# Reading an antibody interface on a DUF4170 protein

The surface this antibody covers combines strands, helices and loops, with aromatic and charged side chains lying close together. It belongs to the target, a DUF4170 domain-containing protein from Pseudomonadota.

Target sequence: MSKSTSSPESAPQLLHLVFGGELKTLNGHEFREPDSLDVVGIFPDYPSAYAAWKSAAQRSVDNAMMRYFVVPLHRMLDFSQPTTAAT

Starting antibody variable domains: VH: EVQLVESGAEVKKPGSSVKVSCMASGGTDDDYEDSWVRQAPGQGLEWMGGIINYVRFPNYAQKFQGRVTITADASTSTVYMELSSLRSEDTAVYYCARAYLPLLIDLWNINFEVWGQGTTVTVSS VL: QSALTQPASLSGSPGQSITISCSGSSSDVLLLKYVSWYQQHPGKAPKLIIYDINKRPSGVSDRLSGSKSGTTASLTISGLQAEDEADYYCSSVNLDNQVVFGGGTKLTVL

This is the structural model for those sequences.
Amino acid sequence: MSKSTSSPESAPQLLHLVFGGELKTLNGHEFREPDSLDVVGIFPDYPSAYAAWKSAAQRSVDNAMMRYFVVPLHRMLDFSQPTTAAT
Amino acid sequence: EVQLVESGAEVKKPGSSVKVSCMASGGTDDDYEDSWVRQAPGQGLEWMGGIINYVRFPNYAQKFQGRVTITADASTSTVYMELSSLRSEDTAVYYCARAYLPLLIDLWNINFEVWGQGTTVTVSS
Amino acid sequence: QSALTQPASLSGSPGQSITISCSGSSSDVLLLKYVSWYQQHPGKAPKLIIYDINKRPSGVSDRLSGSKSGTTASLTISGLQAEDEADYYCSSVNLDNQVVFGGGTKLTVL
């Protein structure tokens, strides 16, 4: 049996969210229809999120305003991480 | 402020390998992708590949697939690029370059904000 | 050959404006969704001067501006000065998540 015997609290989950939508402006951060975003899913690791991002982004290639994002949700679930912003 | 410091110049024979290091100083909690970009004498910039530090996920340029390996060592804040089966056209300056990743990562929006000083690799025939 | 086409060289006189073009191939419809520009002086590492099509990093002169129309991005340098003499590269990411640089433009200030 080769199940890991490393620390019981060891590796944190690396959850990533993939979502997208049509932006209002070419390089802005506001969505045209924020109530109708395409939530692709939450994935257990970066490779699976990357594959989902790539598929969604490629399907929307004909819409110049369409953007898909990968969000590292695991950072929001890691309570040991200090905040870096002071606004 | 983060600085990228690369290893020293290398002179190599054809058919051998080279491993160049890039050490970050000044530390940050931000996510980033460290890439390798080379420039042959009198030529333009050529992206070779990159790696996202926190997941160690490499992405290689198709031209170099099979010859290049990019790795990261978080304990030393160092990224490595190894290029095998060297030939004379691999003579170039090799730069490491950092693109910071925002909370919303758009992988089509890659901007190299910090650059190393460059490492000259000469492959003598 | 690069999927991003730039003129190999351009020249201008001090005080003039010059525009460097960067055109994506028609077969890669994703290229130039975002574009960045780098300036490289001889013997130096490249420096990011434009990101997100038209944004300037801190410390970059407002004489430099970026724009995009269709599959062509442009870098405009107004009030040309001797220090602008350098190589300029556009960069974008293609459909396969590969970073692409243009072939570069050598700008000479006469």

The prefixes H: and L: mark the binder's heavy and light chains, and unprefixed residues belong to the target. Numbering is sequential along each chain rather than by an antibody scheme. All structures and outcomes here are computed predictions, untested by experiment. Each design is made from, and compared with, the working design, meaning the best one so far.

## The helix face around Tyr46 and Tyr50

Design 1. H:Phe57, in CDR-H2, rests against Tyr46, Pro47 and Tyr50 on a target helix. What does H:Phe57 to Val do?

Result: The design is inferior by the score and is set aside. Valine makes no lasting contact with the target, probably because it is too short to reach the rings that phenylalanine covers.

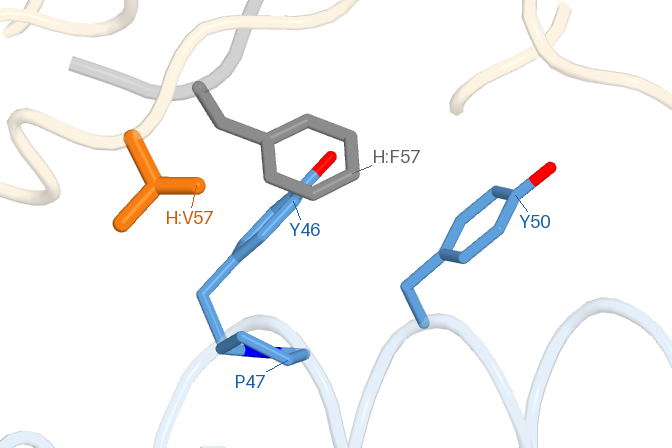
H:Phe57 to Val, with the old side chain in gray, the new one in orange, and the target's Tyr46, Pro47 and Tyr50 in blue. In every panel, a dashed line is a polar contact in that particular model; the discussion ignores those that don't recur across predictions.

Design 2. Nearby, H:Val55 leans on Tyr46. How does H:Val55 to Ile fare?

Result: By the score it is inferior, so valine stays. Isoleucine meets the same tyrosine and gains no other partner; the contacts do not explain the loss.

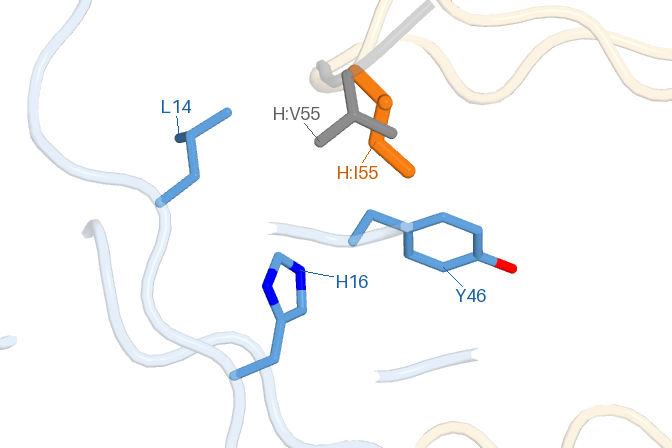
H:Val55 to Ile, beside the target's Leu14, His16 and Tyr46.

Design 3. H:Pro102, in CDR-H3, has no stable target contact, while L:Asn97, in CDR-L3, lies against Tyr50 and hydrogen-bonds to it. What follows from H:Pro102 to Gly with L:Asn97 to Thr?

Result: The pair is superior by the score, and both mutations enter the working design. Threonine keeps the hydrogen bond and packs against Trp53 instead of Tyr50. Glycine only grazes Ala86, and L:Lys33 gains contact with Leu26. Threonine's methyl group or a freer CDR-H3 backbone may help, but their effects cannot be separated.

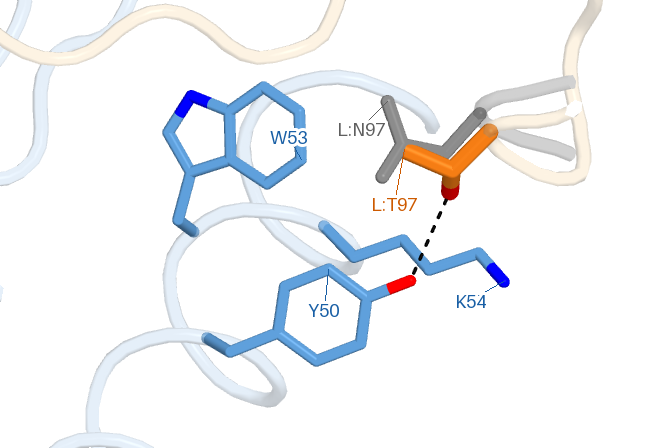
L:Asn97 to Thr, with the target's Tyr50, Trp53 and Lys54.

## Arg67, the strands and their flanks

Design 4. L:Lys33, in CDR-L1, touches Leu26 and hydrogen-bonds to the backbone of Met66. What is the effect of L:Lys33 to Leu?

Result: The score is about level, and lysine is retained. Leucine lies against Leu26, Ala64 and Arg67, while the bond to Met66 disappears and L:Tyr34 loses its hold on Arg67. New nonpolar contact may roughly offset the lost hydrogen bonds.

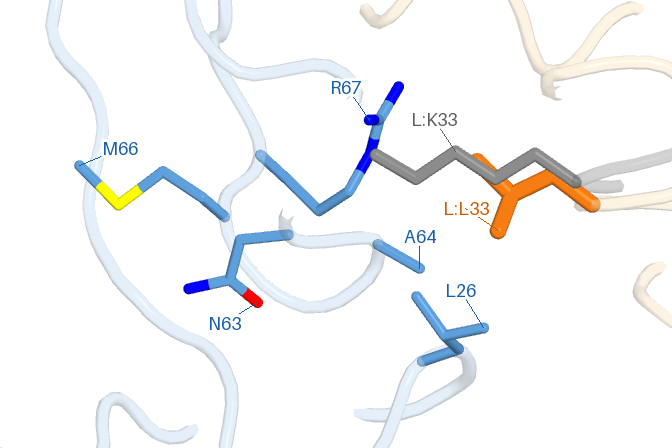
L:Lys33 to Leu, among the target's Leu26, Ala64, Met66 and Arg67.

Design 5. H:Asp106, in CDR-H3, sits against Arg67 and Phe69 and forms a salt bridge with the arginine. What happens with H:Asp106 to Leu?

Result: This design is far inferior by the score and is dropped. Leucine touches both residues but cannot pair with a charge. Losing the salt bridge is the likely cost, despite a new one between L:Asp96 and Lys54.

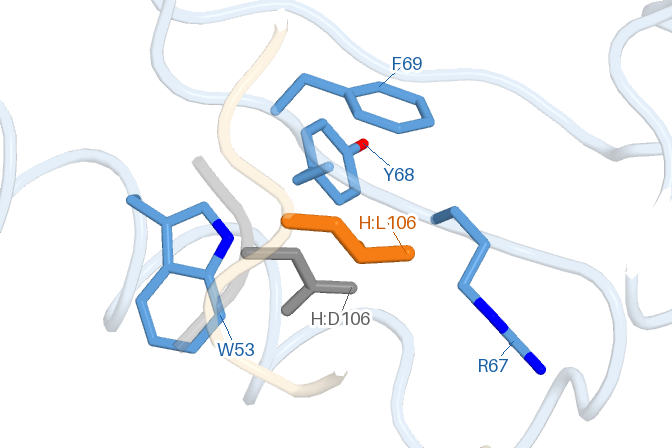
H:Asp106 to Leu, near the target's Trp53, Arg67 and Phe69.

Design 6. H:Tyr54, in CDR-H2, hydrogen-bonds to His16 and contacts Pro72 and His74; L:Thr97 bonds to Tyr50 and touches Trp53. How do H:Tyr54 to Phe and L:Thr97 to Ser fare together?

Result: They are far inferior by the score, and neither is kept. Phenylalanine, lacking the hydroxyl, loses the His16 bond and touches only Pro72. Serine, lacking the methyl, keeps its bond but leaves Trp53. The H:Asp106 salt bridge also disappears. Any of these losses could contribute, so even conservative substitutions deserve care.

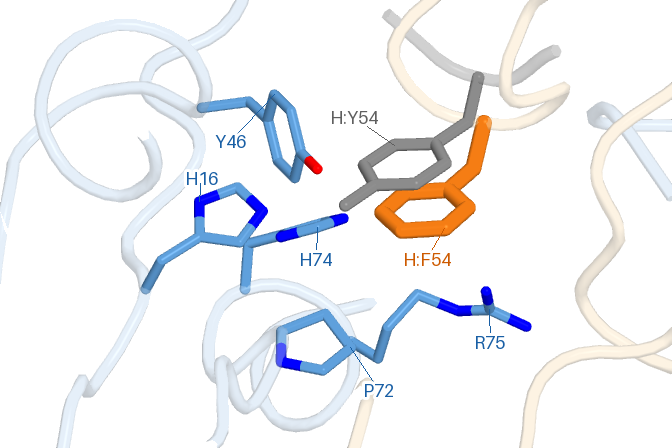
H:Tyr54 to Phe, with the target's His16, Pro72 and His74.

Design 7. H:Arg56, in CDR-H2, has no steady partner on the target, and H:Gly102 just brushes Ala86. What comes of H:Arg56 to Ser plus H:Gly102 to Ile?

Result: The combination proves inferior by the score and is discarded. Neither new residue settles on the target, while H:Trp108 loses contact with Gln58 and L:Val29 with Val61. An indirect change in loop shape is plausible, though neither mutation can be singled out.

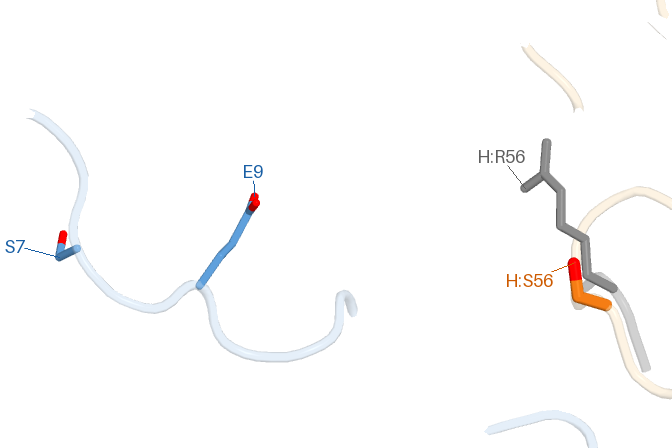
H:Arg56 to Ser, shown with the target's Ser7 and Glu9.

Design 8. H:Val55 still rests on Tyr46. What does H:Val55 to Ile do now that H:Gly102 and L:Thr97 are present?

Result: It is again inferior by the score, and valine remains. Isoleucine keeps the Tyr46 contact while some light-chain contacts shift. Losing in both backgrounds suggests that this site prefers the smaller side chain.

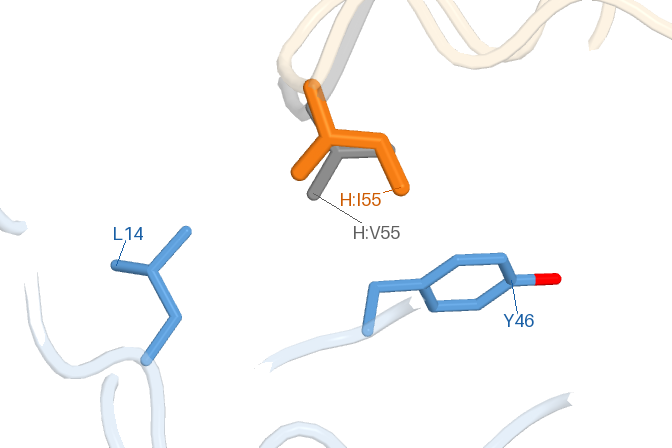
H:Val55 to Ile, next to the target's Leu14 and Tyr46.

Design 9. H:Asp106 pairs with Arg67 and touches Phe69. L:Leu95, in CDR-L3, lies against Gln58 and hydrogen-bonds to it through its own backbone. What about H:Asp106 to Ser with L:Leu95 to Pro?

Result: Inferior by the score, the pair is not adopted. Serine keeps Phe69 but trades the salt bridge for a hydrogen bond. Proline loses the backbone bond and only skims Lys54 and Gln58. This fits a preference for negative charge beside Arg67, although proline may share the blame.

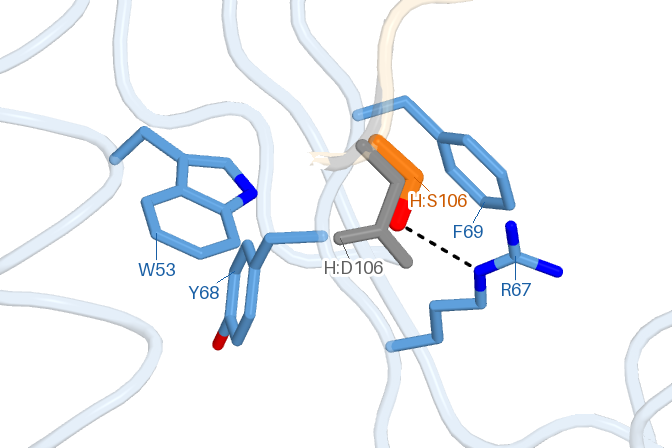
H:Asp106 to Ser, beside the target's Trp53, Arg67 and Phe69.

## The aromatic surface under CDR-H3

Design 10. H:Leu107 lies against the helix residues Tyr50 and Trp53. What does H:Leu107 to Pro do?

Result: The design is far superior by the score and becomes the working design. Proline touches the same rings, and L:Leu95 gains contact with Val61. So little change in contacts hardly explains the gain. Proline restricts the backbone and may hold the loop in a fitting shape, and its ring generally sits well against aromatic faces.

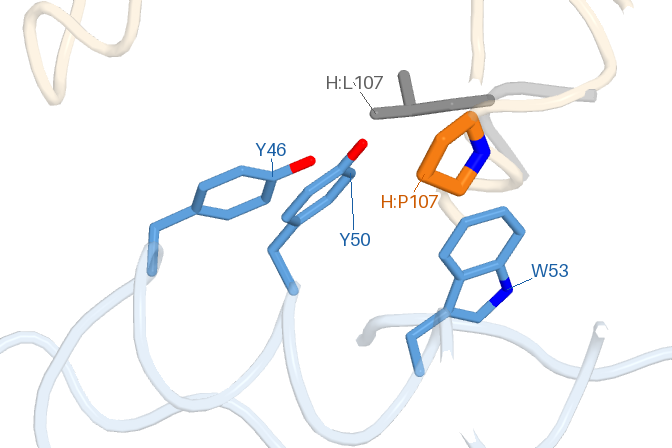
H:Leu107 to Pro, with the target's Tyr46, Tyr50 and Trp53.

Design 11. H:Leu104 contacts the strand residues Phe19 and Phe69, and H:Pro107 contacts Tyr50 and Trp53. How does H:Leu104 to Ile fare alongside H:Pro107 to Leu?

Result: By the score this is inferior, and the working design stands. Isoleucine keeps Phe69 and exchanges Phe19 for Val71, while the restored leucine meets the same rings as proline. Undoing the proline could account for the loss, leaving isoleucine's own effect uncertain.

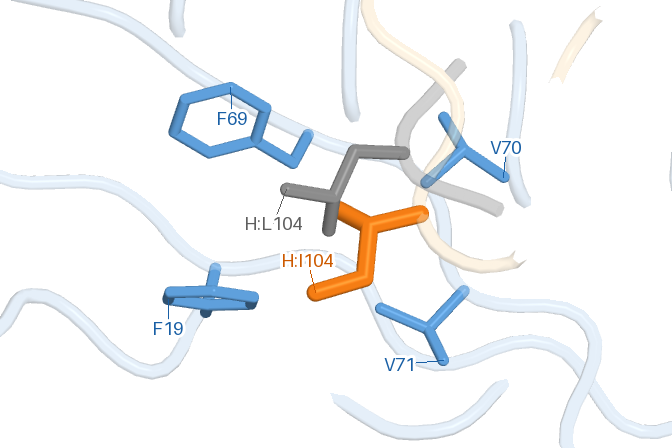
H:Leu104 to Ile, near the target's Phe19, Phe69 and Val71.

Design 12. H:Leu104 rests on Phe19 and Phe69, while L:Tyr34, in CDR-L1, lies against Arg67 and hydrogen-bonds to it. What follows from H:Leu104 to Asp and L:Tyr34 to Lys?

Result: The outcome is far inferior by the score, so both are dropped. Aspartate touches only Phe69, and lysine leaves Arg67 to bond with Asn27 and the Leu26 backbone. A carboxylate on a hydrophobic patch is probably costly, as may be a positive charge near arginine.

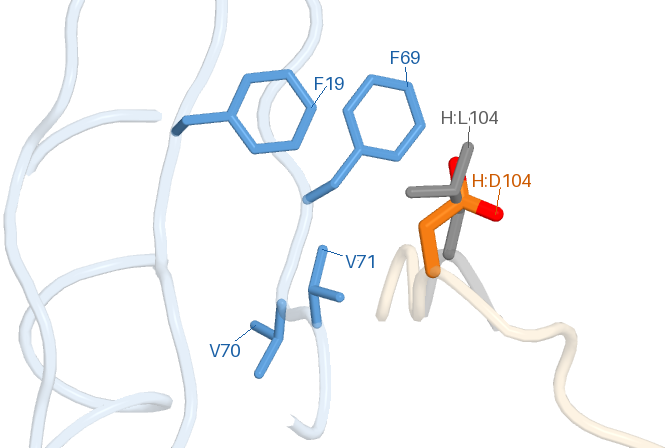
H:Leu104 to Asp, with the target's Phe19, Phe69 and Val71.

Design 13. H:Leu104 covers the same phenylalanines, and L:Asp96, in CDR-L3, lightly touches Lys54 and Gln58. What happens with H:Leu104 to Asn plus L:Asp96 to Pro?

Result: This pair is far inferior by the score and is set aside. The binder cannot be placed reliably, so no new contacts can be read. A polar side chain may suit the phenylalanines poorly, or proline may distort CDR-L3.

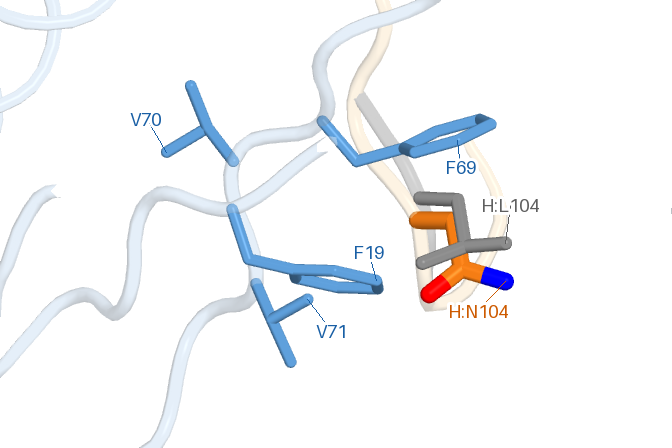
H:Leu104 to Asn, shown with the target's Phe19, Phe69 and Val71.

Design 14. H:Pro107 sits against Tyr50 and Trp53. What is the effect of H:Pro107 to Glu?

Result: Glutamate is inferior by the score, and proline stays. The new side chain reaches both rings and adds a hydrogen bond to Tyr46. Since leucine and glutamate both make proline's contacts yet trail it, proline's shape or rigidity probably supplies the advantage.

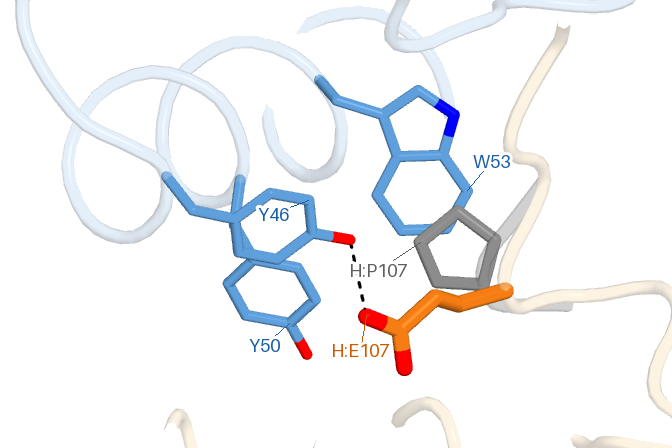
H:Pro107 to Glu, beside the target's Tyr46, Tyr50 and Trp53.

## The helices bearing Arg75 and Trp53

Design 15. H:Thr28 and H:Asp29, in CDR-H1, make no sustained contact with the target. What comes of H:Thr28 to Tyr with H:Asp29 to Trp?

Result: Together they are superior by the score, and both join the working design. Tyrosine settles against Arg75, as does H:Leu103, while tryptophan finds no stable partner. An aromatic ring beside arginine is a plausible benefit, but an indirect contribution from tryptophan cannot be excluded.

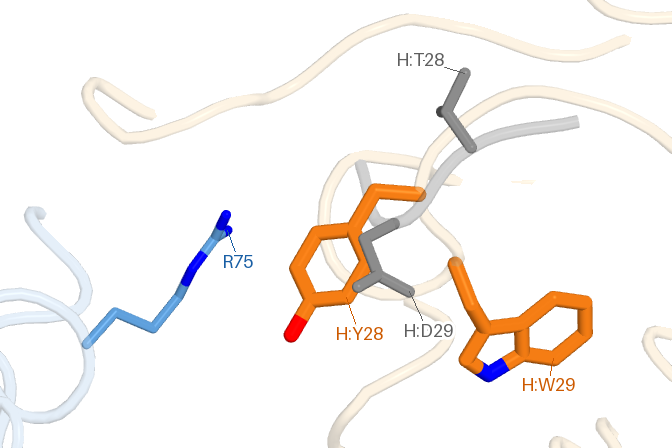
H:Thr28 to Tyr and H:Asp29 to Trp, with the target's Arg75.

Design 16. H:Trp108, in CDR-H3, spans Trp53, Ala57 and Gln58, and L:Tyr34 leans on Arg67. How do H:Trp108 to Gly and L:Tyr34 to Asp fare?

Result: The score is essentially unchanged, and neither is carried forward. Glycine scarcely reaches Trp53, aspartate forms a salt bridge with Arg67, and L:Thr97 gains packing against Tyr50 and Trp53. These gains may offset the lost ring, or the tryptophan may matter less than its size suggests.

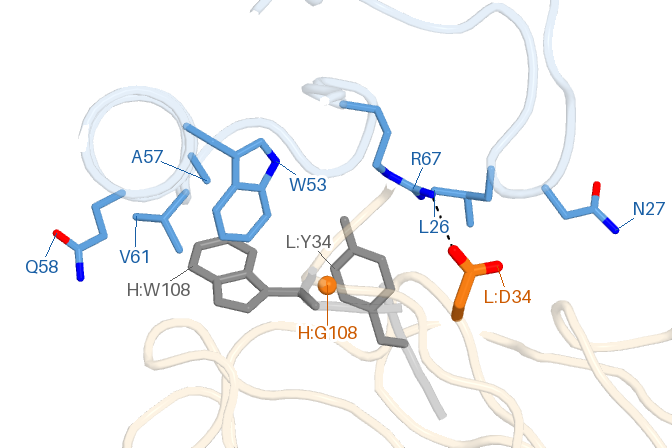
H:Trp108 to Gly and L:Tyr34 to Asp, among the target's Trp53, Ala57, Gln58 and Arg67.

## The whole interface

Design 15 is the best overall, far superior to the start by the score, with a confidently predicted interface. It carries H:Thr28 to Tyr, H:Asp29 to Trp, H:Pro102 to Gly, H:Leu107 to Pro and L:Asn97 to Thr.

Its sequence: VH: EVQLVESGAEVKKPGSSVKVSCMASGGYWDDYEDSWVRQAPGQGLEWMGGIINYVRFPNYAQKFQGRVTITADASTSTVYMELSSLRSEDTAVYYCARAYLGLLIDPWNINFEVWGQGTTVTVSS VL: QSALTQPASLSGSPGQSITISCSGSSSDVLLLKYVSWYQQHPGKAPKLIIYDINKRPSGVSDRLSGSKSGTTASLTISGLQAEDEADYYCSSVNLDTQVVFGGGTKLTVL

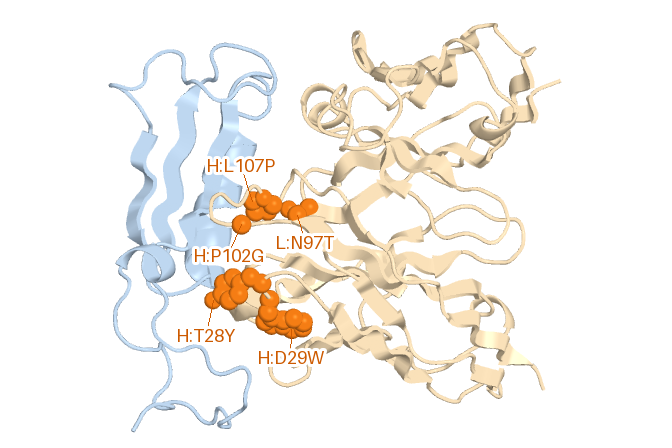
The whole final complex, with the target in pale blue, the binder in pale orange and side chains that differ from the start as orange spheres.

The predictions favor a CDR-H3 that bridges strands and helix: hydrophobic H:Leu104 on Phe19 and Phe69, the H:Ile105 backbone bonded to that of Val70, and especially H:Pro107 against Tyr50 and Trp53. They also favor acidic H:Asp106, although its salt bridge to Arg67 is absent from the final model.

Around this center, they favor aromatic H:Phe57 and compact H:Val55 on Tyr46. Support for hydroxyl-bearing H:Tyr54 at His16 and L:Thr97 at Tyr50 comes only from paired mutations. The same holds for aromatic H:Tyr28 at Arg75, where H:Asp31 supplies a salt bridge. L:Lys33 appears replaceable by leucine, and H:Trp108 and L:Tyr34 tolerate the joint change tried.

For predicted binding, the changes to avoid are shrinking H:Phe57, enlarging H:Val55, removing the charge of H:Asp106, replacing H:Pro107 and, probably, putting a polar side chain on the phenylalanines beneath H:Leu104.